# Editing a nanobody against a Flavobacterium PH domain-containing protein

One glutamate stands out in the site this nanobody covers. It sits on a helix, and all three CDR loops reach it, with a salt bridge, hydrogen bonds and aromatic packing. Nearby lie a leucine and isoleucines, edged by more acidic residues. The target is a PH domain-containing protein from Flavobacterium, possibly just one domain of it.

Target sequence: MKKSTYLYSFIMEYDDGSYISQVEATNEREAMISWLENLDITTIDNFSLNDKIRLIEENFIEENPILISGCKNIWCFGLRIKKNKALALVNMIKTLK

Starting nanobody: QVQLQESGGGLVQPGGSLRLSCAASGSISSIRVVGWYRQDPGKGRELVALIFSNGNRDYAGSVKGRFTISRDNAKNTVYLEMSSLKPEDTAVYYCNALTYYYGKPPENFWGQGTQVTVSS

The predicted pose of the binder on its target:
């Protein structure tokens, strides 16, 4: 059974940077997984390959993204990329393809 | 329930090339990422390269441009093609498979390791 895919846009605020990227996925949880898997960390200061695999191993996808109050199709979630840095804040928006 | 078998290690001169293989069997449909790690005596294990089921690949800075990770889905095998090898690449190389999905805790599966020695 083939499910429809949606376009999801991600805006990550981390360590004085803002990083925007998109993935296609069937739902919000698959979007979060696909986003991290595809994230180009070479453009992000203080985000190493070890940080990326650790986030996956810590099962970051089990947290429910928080639907933004007063909005439709906009969620947020946090990532602890470095212990000595502020939590990365990520907004996920379901957009039209 | 995933079994991994590495092969292809050996002794090579600086500047040489080797191809490591990691053959996977068992419950392989759940594997989301396969990685190569390496370990020197007296040091911790170092992540070298990753290949995700969607085809995305990531490399440690120390090997970027010299190593290539790839997958042959028909053979359920992941390769690490190493070129321009240096003495500092000498290590035991381990293949790792990581399973994860919503509702399933991540699990790591490791191979036995294969020795790569770059002798000057």
């Amino acid at each position: 059974m083939k499910k429809s895919t949606y376009l999801y846009s991600f805006i990550m605020e981390y360590d004085d940077g803002s990083y925007i990227s998109q993935v296609e996925a069937t739902n919000e949880r698959e979007a979060m997984i696909s986003w991290l898997e595809n994230l180009d960390i070479t453009t992000i200061d203080n985000f190493s390959l070890n940080d990326k695999i650790r986030l996956i191993e810590e099962n970051f996808i089990e947290e429910n993204p928080i639907l933004i109050s007063g909005c439709k199709n906009i969620w947020c979630f946090g990532l602890r990329i470095k212990k000595n840095k502020a939590l990365a804040l990520v907004n996920m928006i379901k957009t039209l393809k | 329930q995933v079994q991994l078998q590495e092969s292809g290690g050996g002794l090579v001169q600086p500047g040489g090339s080797l191809r490591l293989s990691c053959a996977a069997s068992g419950s392989i449909s759940s594997i989301r990422v396969v990685g190569w790690y390496r370990q020197d005596p007296g040091k911790g294990r170092e992540l070298v390269a990753l290949i995700f089921s969607n085809g995305n690949r990531d490399y440690a800075g120390s090997v970027k441009g010299r190593f290539t990770i790839s997958r042959d889905n028909a053979k359920n095998t992941v390769y690490l093609e190493m070129s321009s090898l240096k003495p500092e690449d000498t290590a035991v190389y381990y293949c790792n498979a990581l399973t994860y999905y919503y509702g399933k805790p991540p699990e790591n599966f490791w191979g036995q390791g294969t020795q790569v020695t770059v002798s000057s």

Every structure and binding effect here is a computational prediction, not a measurement. Numbering runs sequentially along each chain, without an antibody scheme, and that glutamate is the target's E37. Each design edits the nanobody that is the current lead, beginning with the starting sequence.

## R32Y

The nanobody's R32, in CDR1, forms a salt bridge with target E37. Scoring R32Y suggests far poorer binding, and no reliable pose emerges. Tyrosine has no positive charge to offer the glutamate, a likely reason for the loss.

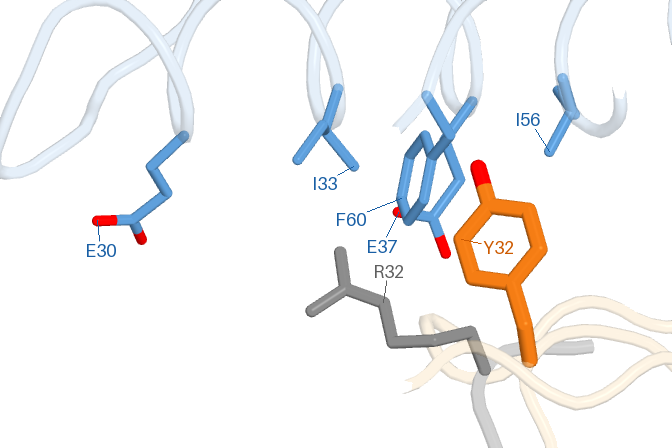
R32Y near target E30, I33 and E37, with the old side chain gray, the new one orange and target residues blue. Each close-up shows one of several predicted models, with close polar atoms joined by dashes; only those that persist from model to model count as bonds in the text.

## F52V, G103H and N108H

In CDR2, F52 rests against target E37, K52 and I56. In CDR3, the backbone of G103 hydrogen-bonds to target E62, while N108 grazes E57. By the model's reckoning, this variant is a much weaker binder than the current lead, and its placement is uncertain. Valine may leave a gap where the ring was, but the edits cannot be judged separately.

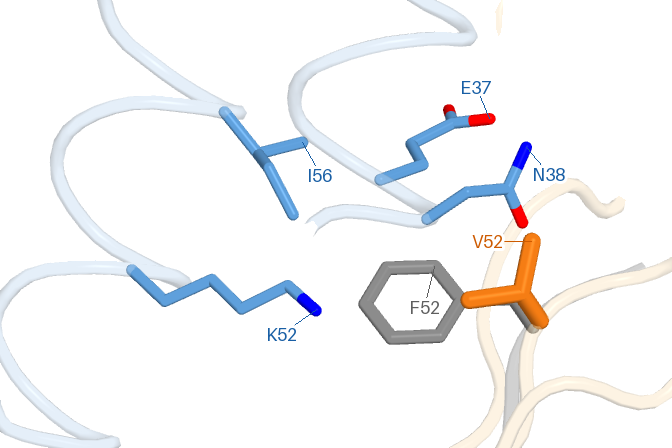
F52V with target E37, N38, K52 and I56.

## P106K

CDR3's P106 lies against target E57 and N59. If the nanobody takes on P106K, its engagement with the target will likely be enhanced. The lysine packs against E57 and I61, although the nanobody's L98 eases away from I53 and E57. A flexible, positive side chain plausibly suits this acidic stretch, even without a salt bridge. This design becomes the current lead.

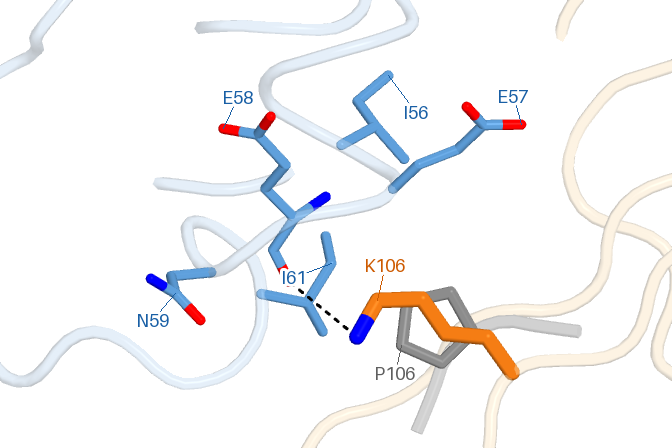
P106K beside target E57, N59 and I61.

## Y59V, Y102E and K106R

CDR2's Y59 only brushes target L49. In CDR3, Y102 packs against target R29 and E62, and K106 against E57 and I61. Scoring these edits together suggests far poorer binding.

R106 keeps the lysine's packing and adds a hydrogen bond to N59 and a salt bridge with E62. V59 stays peripheral, while E102 keeps R29 but loses E62. Trading a ring for an acid near E62 may outweigh the gains, though no edit is isolated.

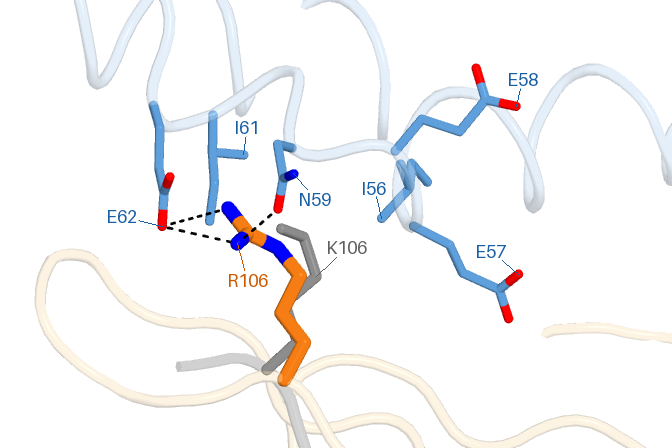
K106R among target E57, N59, I61 and E62.

## G103R

G103 reaches target E62 through its backbone. By the model's reckoning, G103R is a much weaker binder than the current lead. The backbone hydrogen bond survives, and K106 even gains one to the backbone of target E57, so the contacts do not explain the drop. The loop may need a shape that glycine adopts more easily.

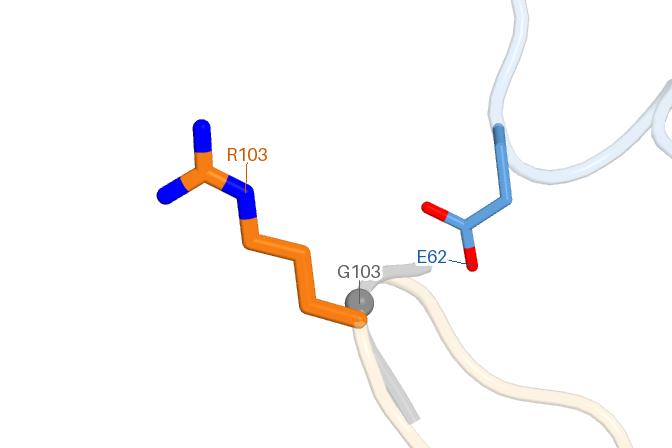
G103R next to target E62.

## Y100W

CDR3's Y100 hydrogen-bonds to target E37 and packs against E37, I56 and I61. With Y100W, engagement will likely be severely impaired, and the model cannot settle on a pose. Tryptophan is bulkier and lacks the hydroxyl, so it probably cannot reproduce tyrosine's fit.

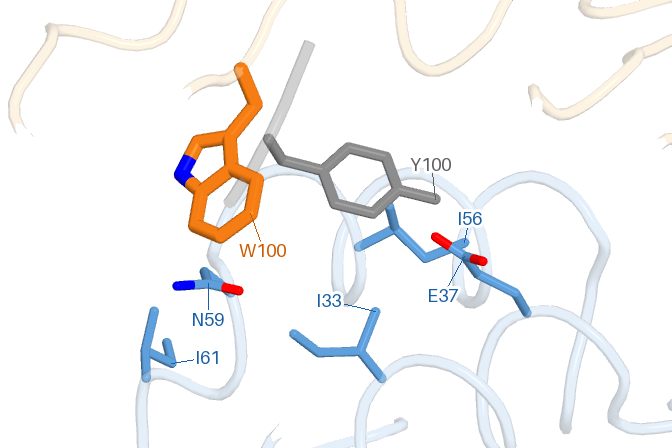
Y100W with target I33, E37, I56 and I61.

## K104E

K104, in CDR3, has only a glancing contact with target E62. Scoring K104E suggests essentially unchanged binding. The glutamate is just as peripheral, and elsewhere the nanobody's D58 gains packing against target K52. Position 104 probably lies too far out for its charge to matter much. The current lead keeps its lysine.

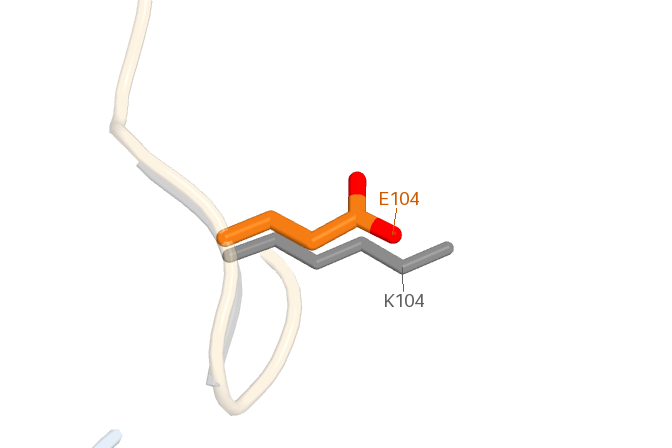
K104E, with no target residue close enough to draw.

## Y101R

CDR3's Y101 skims target I61 and E62. By the model's reckoning, Y101R binds far more weakly than the current lead. Arginine makes the same marginal contacts, which leaves the loss unexplained. A nearby glutamate is evidently no guarantee that a positive charge will help.

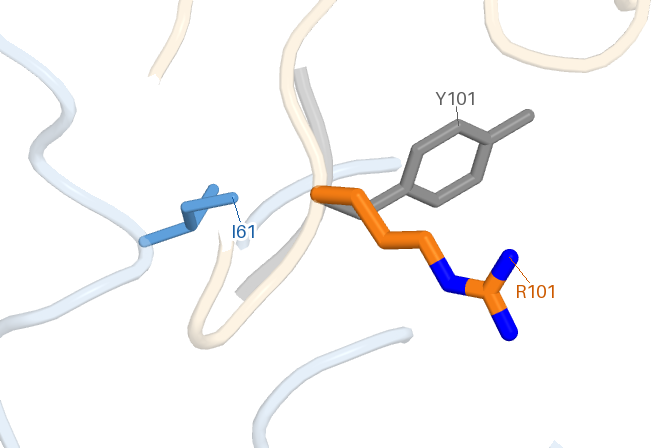
Y101R near target I61.

## L98I

In the current lead, CDR3's L98 sits at the fringe of target I53, I56 and E57. If the nanobody takes on L98I, its engagement will likely be badly impaired. Isoleucine actually packs more closely against I53 and E57, so lost contact is not the explanation. Branching next to the backbone may disturb the base of the loop.

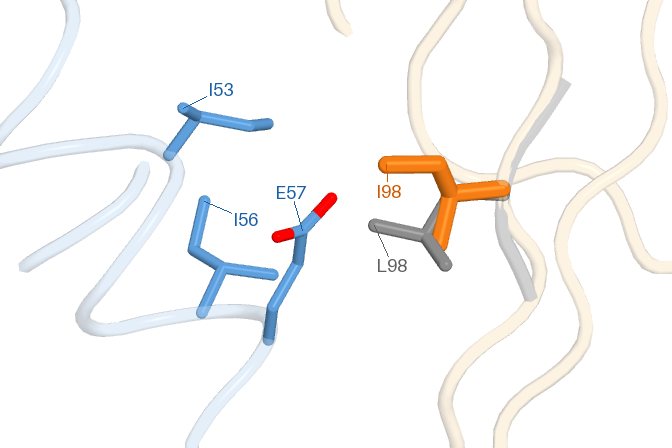
L98I facing target I53, I56 and E57.

## Y102K

The nanobody's Y102 lies against target R29 and E62. Scoring Y102K suggests far poorer binding, with no dependable pose. Lysine might complement E62, but it gives up the ring's flat surface and would bring a positive charge toward R29.

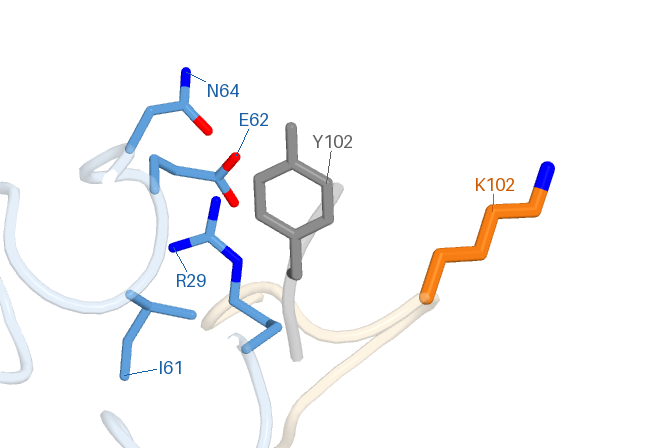
Y102K laid onto the earlier design's pose, with target R29, I61, E62 and N64.

## L98R

This edit returns to L98 and its light touch on target I53, I56 and E57. By the model's reckoning, L98R is a much weaker binder than the current lead, and its position on the target is unresolved. A long, charged side chain may fit poorly beside the isoleucines. Since isoleucine also fares badly here, leucine's particular shape seems to matter.

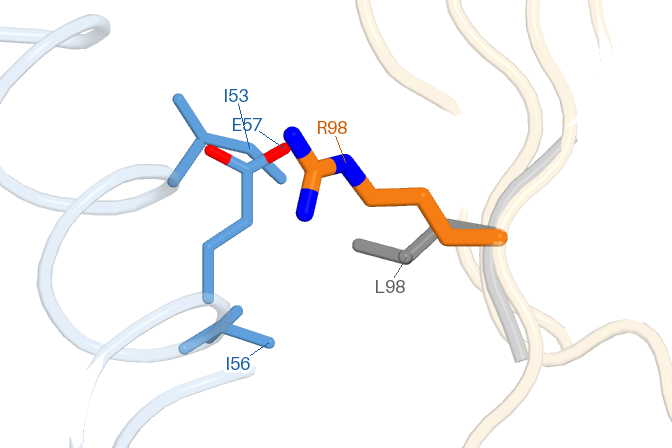
L98R laid onto the earlier design's pose, with target I53, I56 and E57.

## Y102F

Y102F removes just the hydroxyl from the ring that meets target R29 and E62. Engagement will likely be impaired, though less severely than with lysine. Phenylalanine keeps the packing against both residues. The ring thus appears to do much of the work, with the hydroxyl adding something in these polar surroundings.

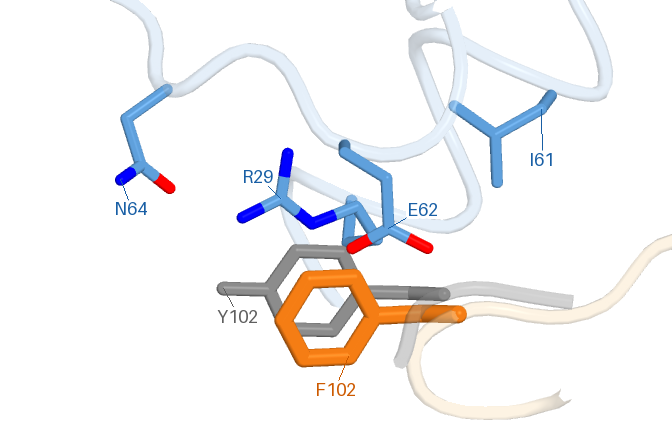
Y102F with target R29, I61, E62 and N64.

## Y101G

Y101 hardly meets target I61 and E62, and this edit removes its side chain altogether. Scoring Y101G suggests better binding. Glycine remains marginal, but its neighbor Y102 gains a hydrogen bond to target N64. Extra backbone freedom, which arginine would not provide, may let the loop settle more favorably. Y101G joins P106K in the current lead.

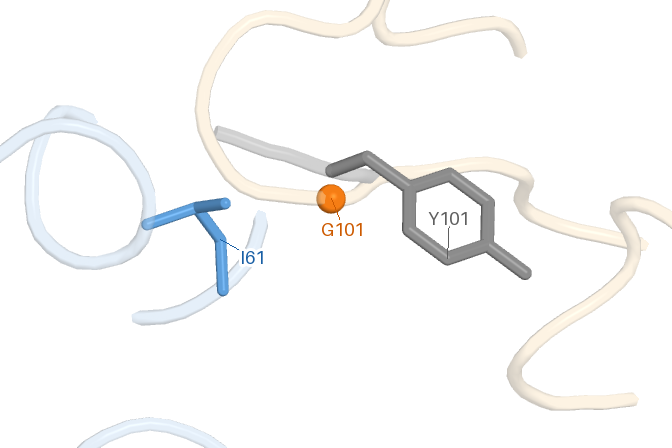
Y101G near target I61.

## F52L

The nanobody's F52 covers target E37, K52 and I56. By the model's reckoning, F52L is a far weaker binder than the current lead, and no convincing pose is found. Leucine is still hydrophobic, so the position probably depends on the breadth and flatness of the phenyl ring.

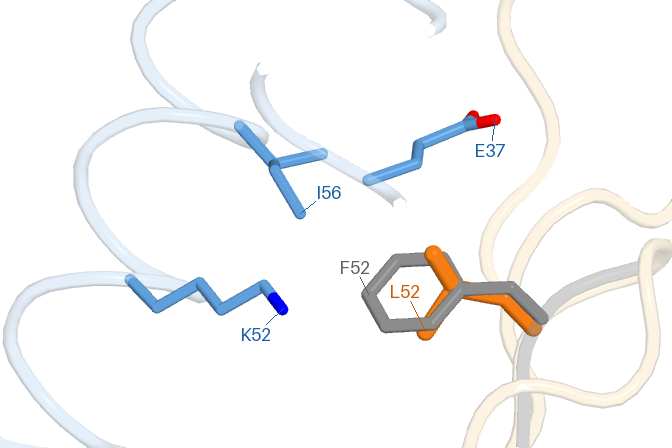
F52L with target E37, K52 and I56.

## F52H, Y100K and N108K

F52 and Y100 both pack against target E37 and I56. F52 also meets K52, while Y100 reaches I61 and hydrogen-bonds to E37. N108 is at the edge of E57. With all three edits, engagement will likely be greatly impaired.

H52 retains only E37, K100 makes no lasting contact, and Y102 loses its hold on R29, E62 and N64. K108 gains a salt bridge with E57, and D58 and L98 add some packing. Those gains apparently cannot replace the central aromatic contacts, though the blame cannot be divided.

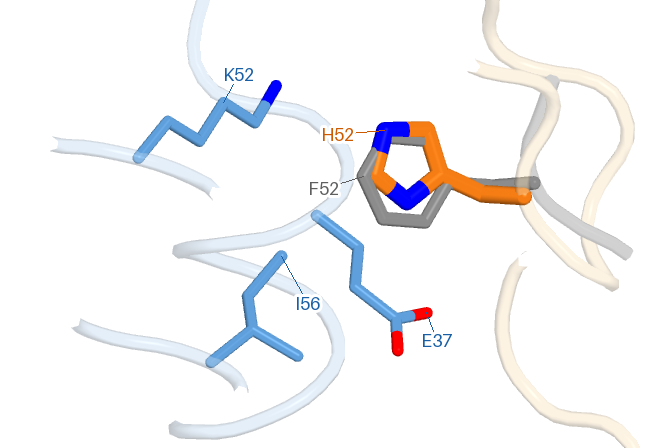
F52H with target E37, K52 and I56.

## N54G, N56R and T99D

In CDR2, N54 hydrogen-bonds to target N38, while N56 packs against N38 and hydrogen-bonds to the backbone of E37. CDR3's T99 has no consistent target contact. Scoring this combination suggests better binding.

R56 packs against N38 and D40 and forms a salt bridge with D40, despite lying near the target's positive K52. Neither G54 nor D99 holds a contact, and Y102 gains a hydrogen bond to R29. The salt bridge is an appealing explanation, but the credit belongs to the set. All three edits enter the current lead.

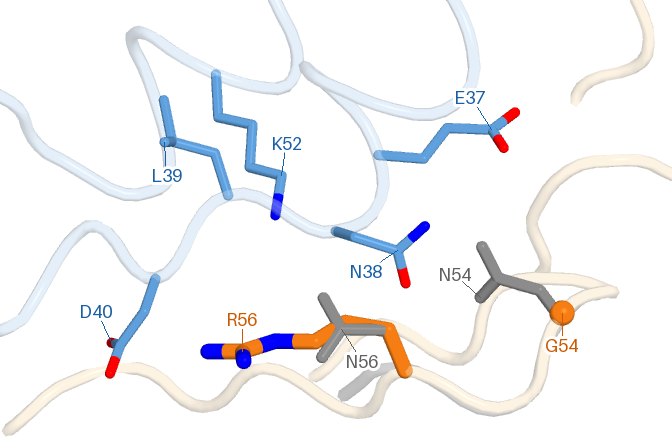
N56R and N54G near target E37, N38, D40 and K52.

## V33F, L50F and D58E

CDR1's V33 grazes target I53. In CDR2, L50 packs against L49 and I53, and D58 touches L49 and forms a salt bridge with K52. By the model's reckoning, this variant binds much more weakly than the current lead, with no trustworthy pose. Every edit adds bulk, so crowding is plausible, although no single culprit can be named.

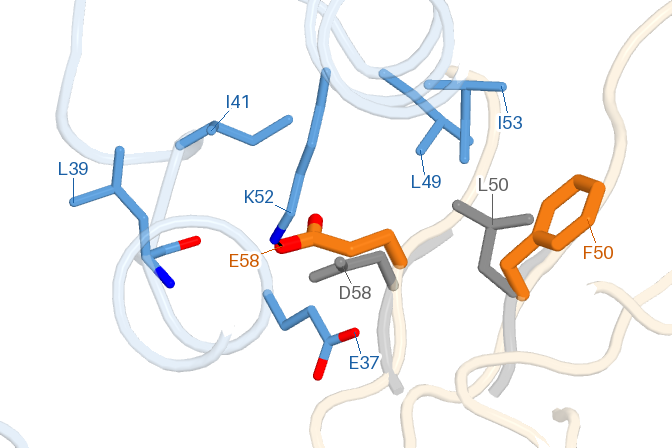
D58E and L50F near target L49, K52 and I53.

## Y100F

Y100 packs against target E37, I56 and I61, and this edit removes the hydroxyl suited to bonding with E37. If the nanobody takes on Y100F, its engagement will likely be severely impaired. Only the I56 packing remains. Y102 also loses its hydrogen bond to target N64, and K106 loses one to the backbone of E58. The hydroxyl, absent from tryptophan too, seems to help position the whole loop.

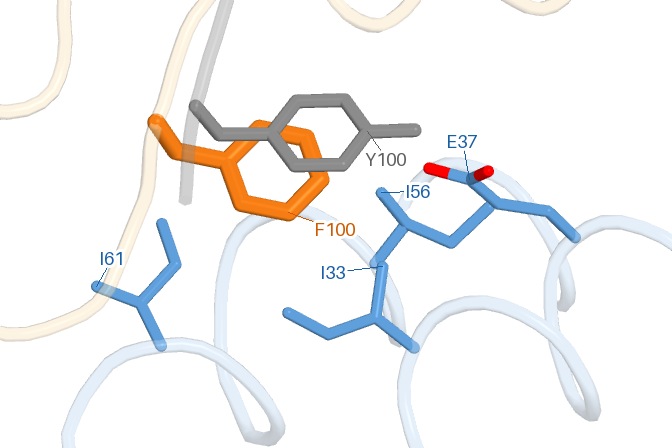
Y100F with target I33, E37, I56 and I61.

## What this target wants

The best design overall carries N54G, N56R, T99D, Y101G and P106K. It is predicted to bind far better than the starting nanobody, with a confidently modelled interface.

Final nanobody: QVQLQESGGGLVQPGGSLRLSCAASGSISSIRVVGWYRQDPGKGRELVALIFSGGRRDYAGSVKGRFTISRDNAKNTVYLEMSSLKPEDTAVYYCNALDYGYGKPKENFWGQGTQVTVSS

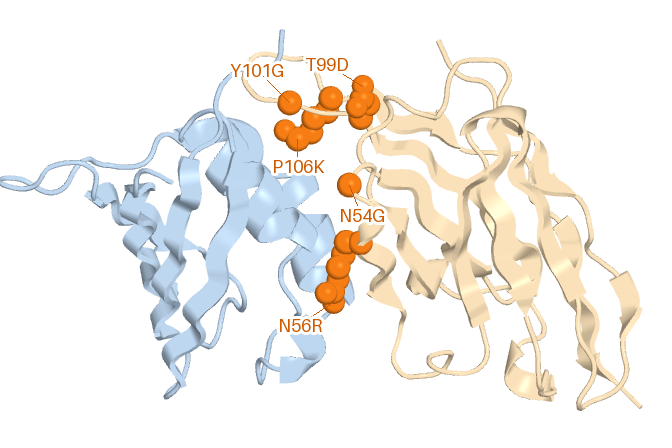
The final complex, with the target pale blue, the nanobody pale orange and side chains that differ from the start as orange spheres.

The predictions favor surrounding target E37 with a positive charge at nanobody position 32, a phenyl ring at 52 and a tyrosine at 100. In the final model, R32 also pairs with target E30. L47 and L50 cover the target's hydrophobic L49 and I53, beside the salt bridge from D58 to target K52, though these nanobody positions are never edited alone.

In CDR3, the predictions favor leucine at 98, glycine at 101 and 103, and tyrosine at 102, where it packs against target R29 and E62 and hydrogen-bonds to R29 and N64. Positive side chains appear welcome at specific acidic edges: K106 by target E57 and, as part of a combined change, R56 by D40. Position 104 tolerates a charge reversal.

The predictions argue against replacing the central aromatics, even conservatively, and against adding arginine at 98, 101 or 103 simply because a glutamate is near. Extra contacts alone are a poor guide here, and the favored designs keep the core intact while adjusting the loops around it.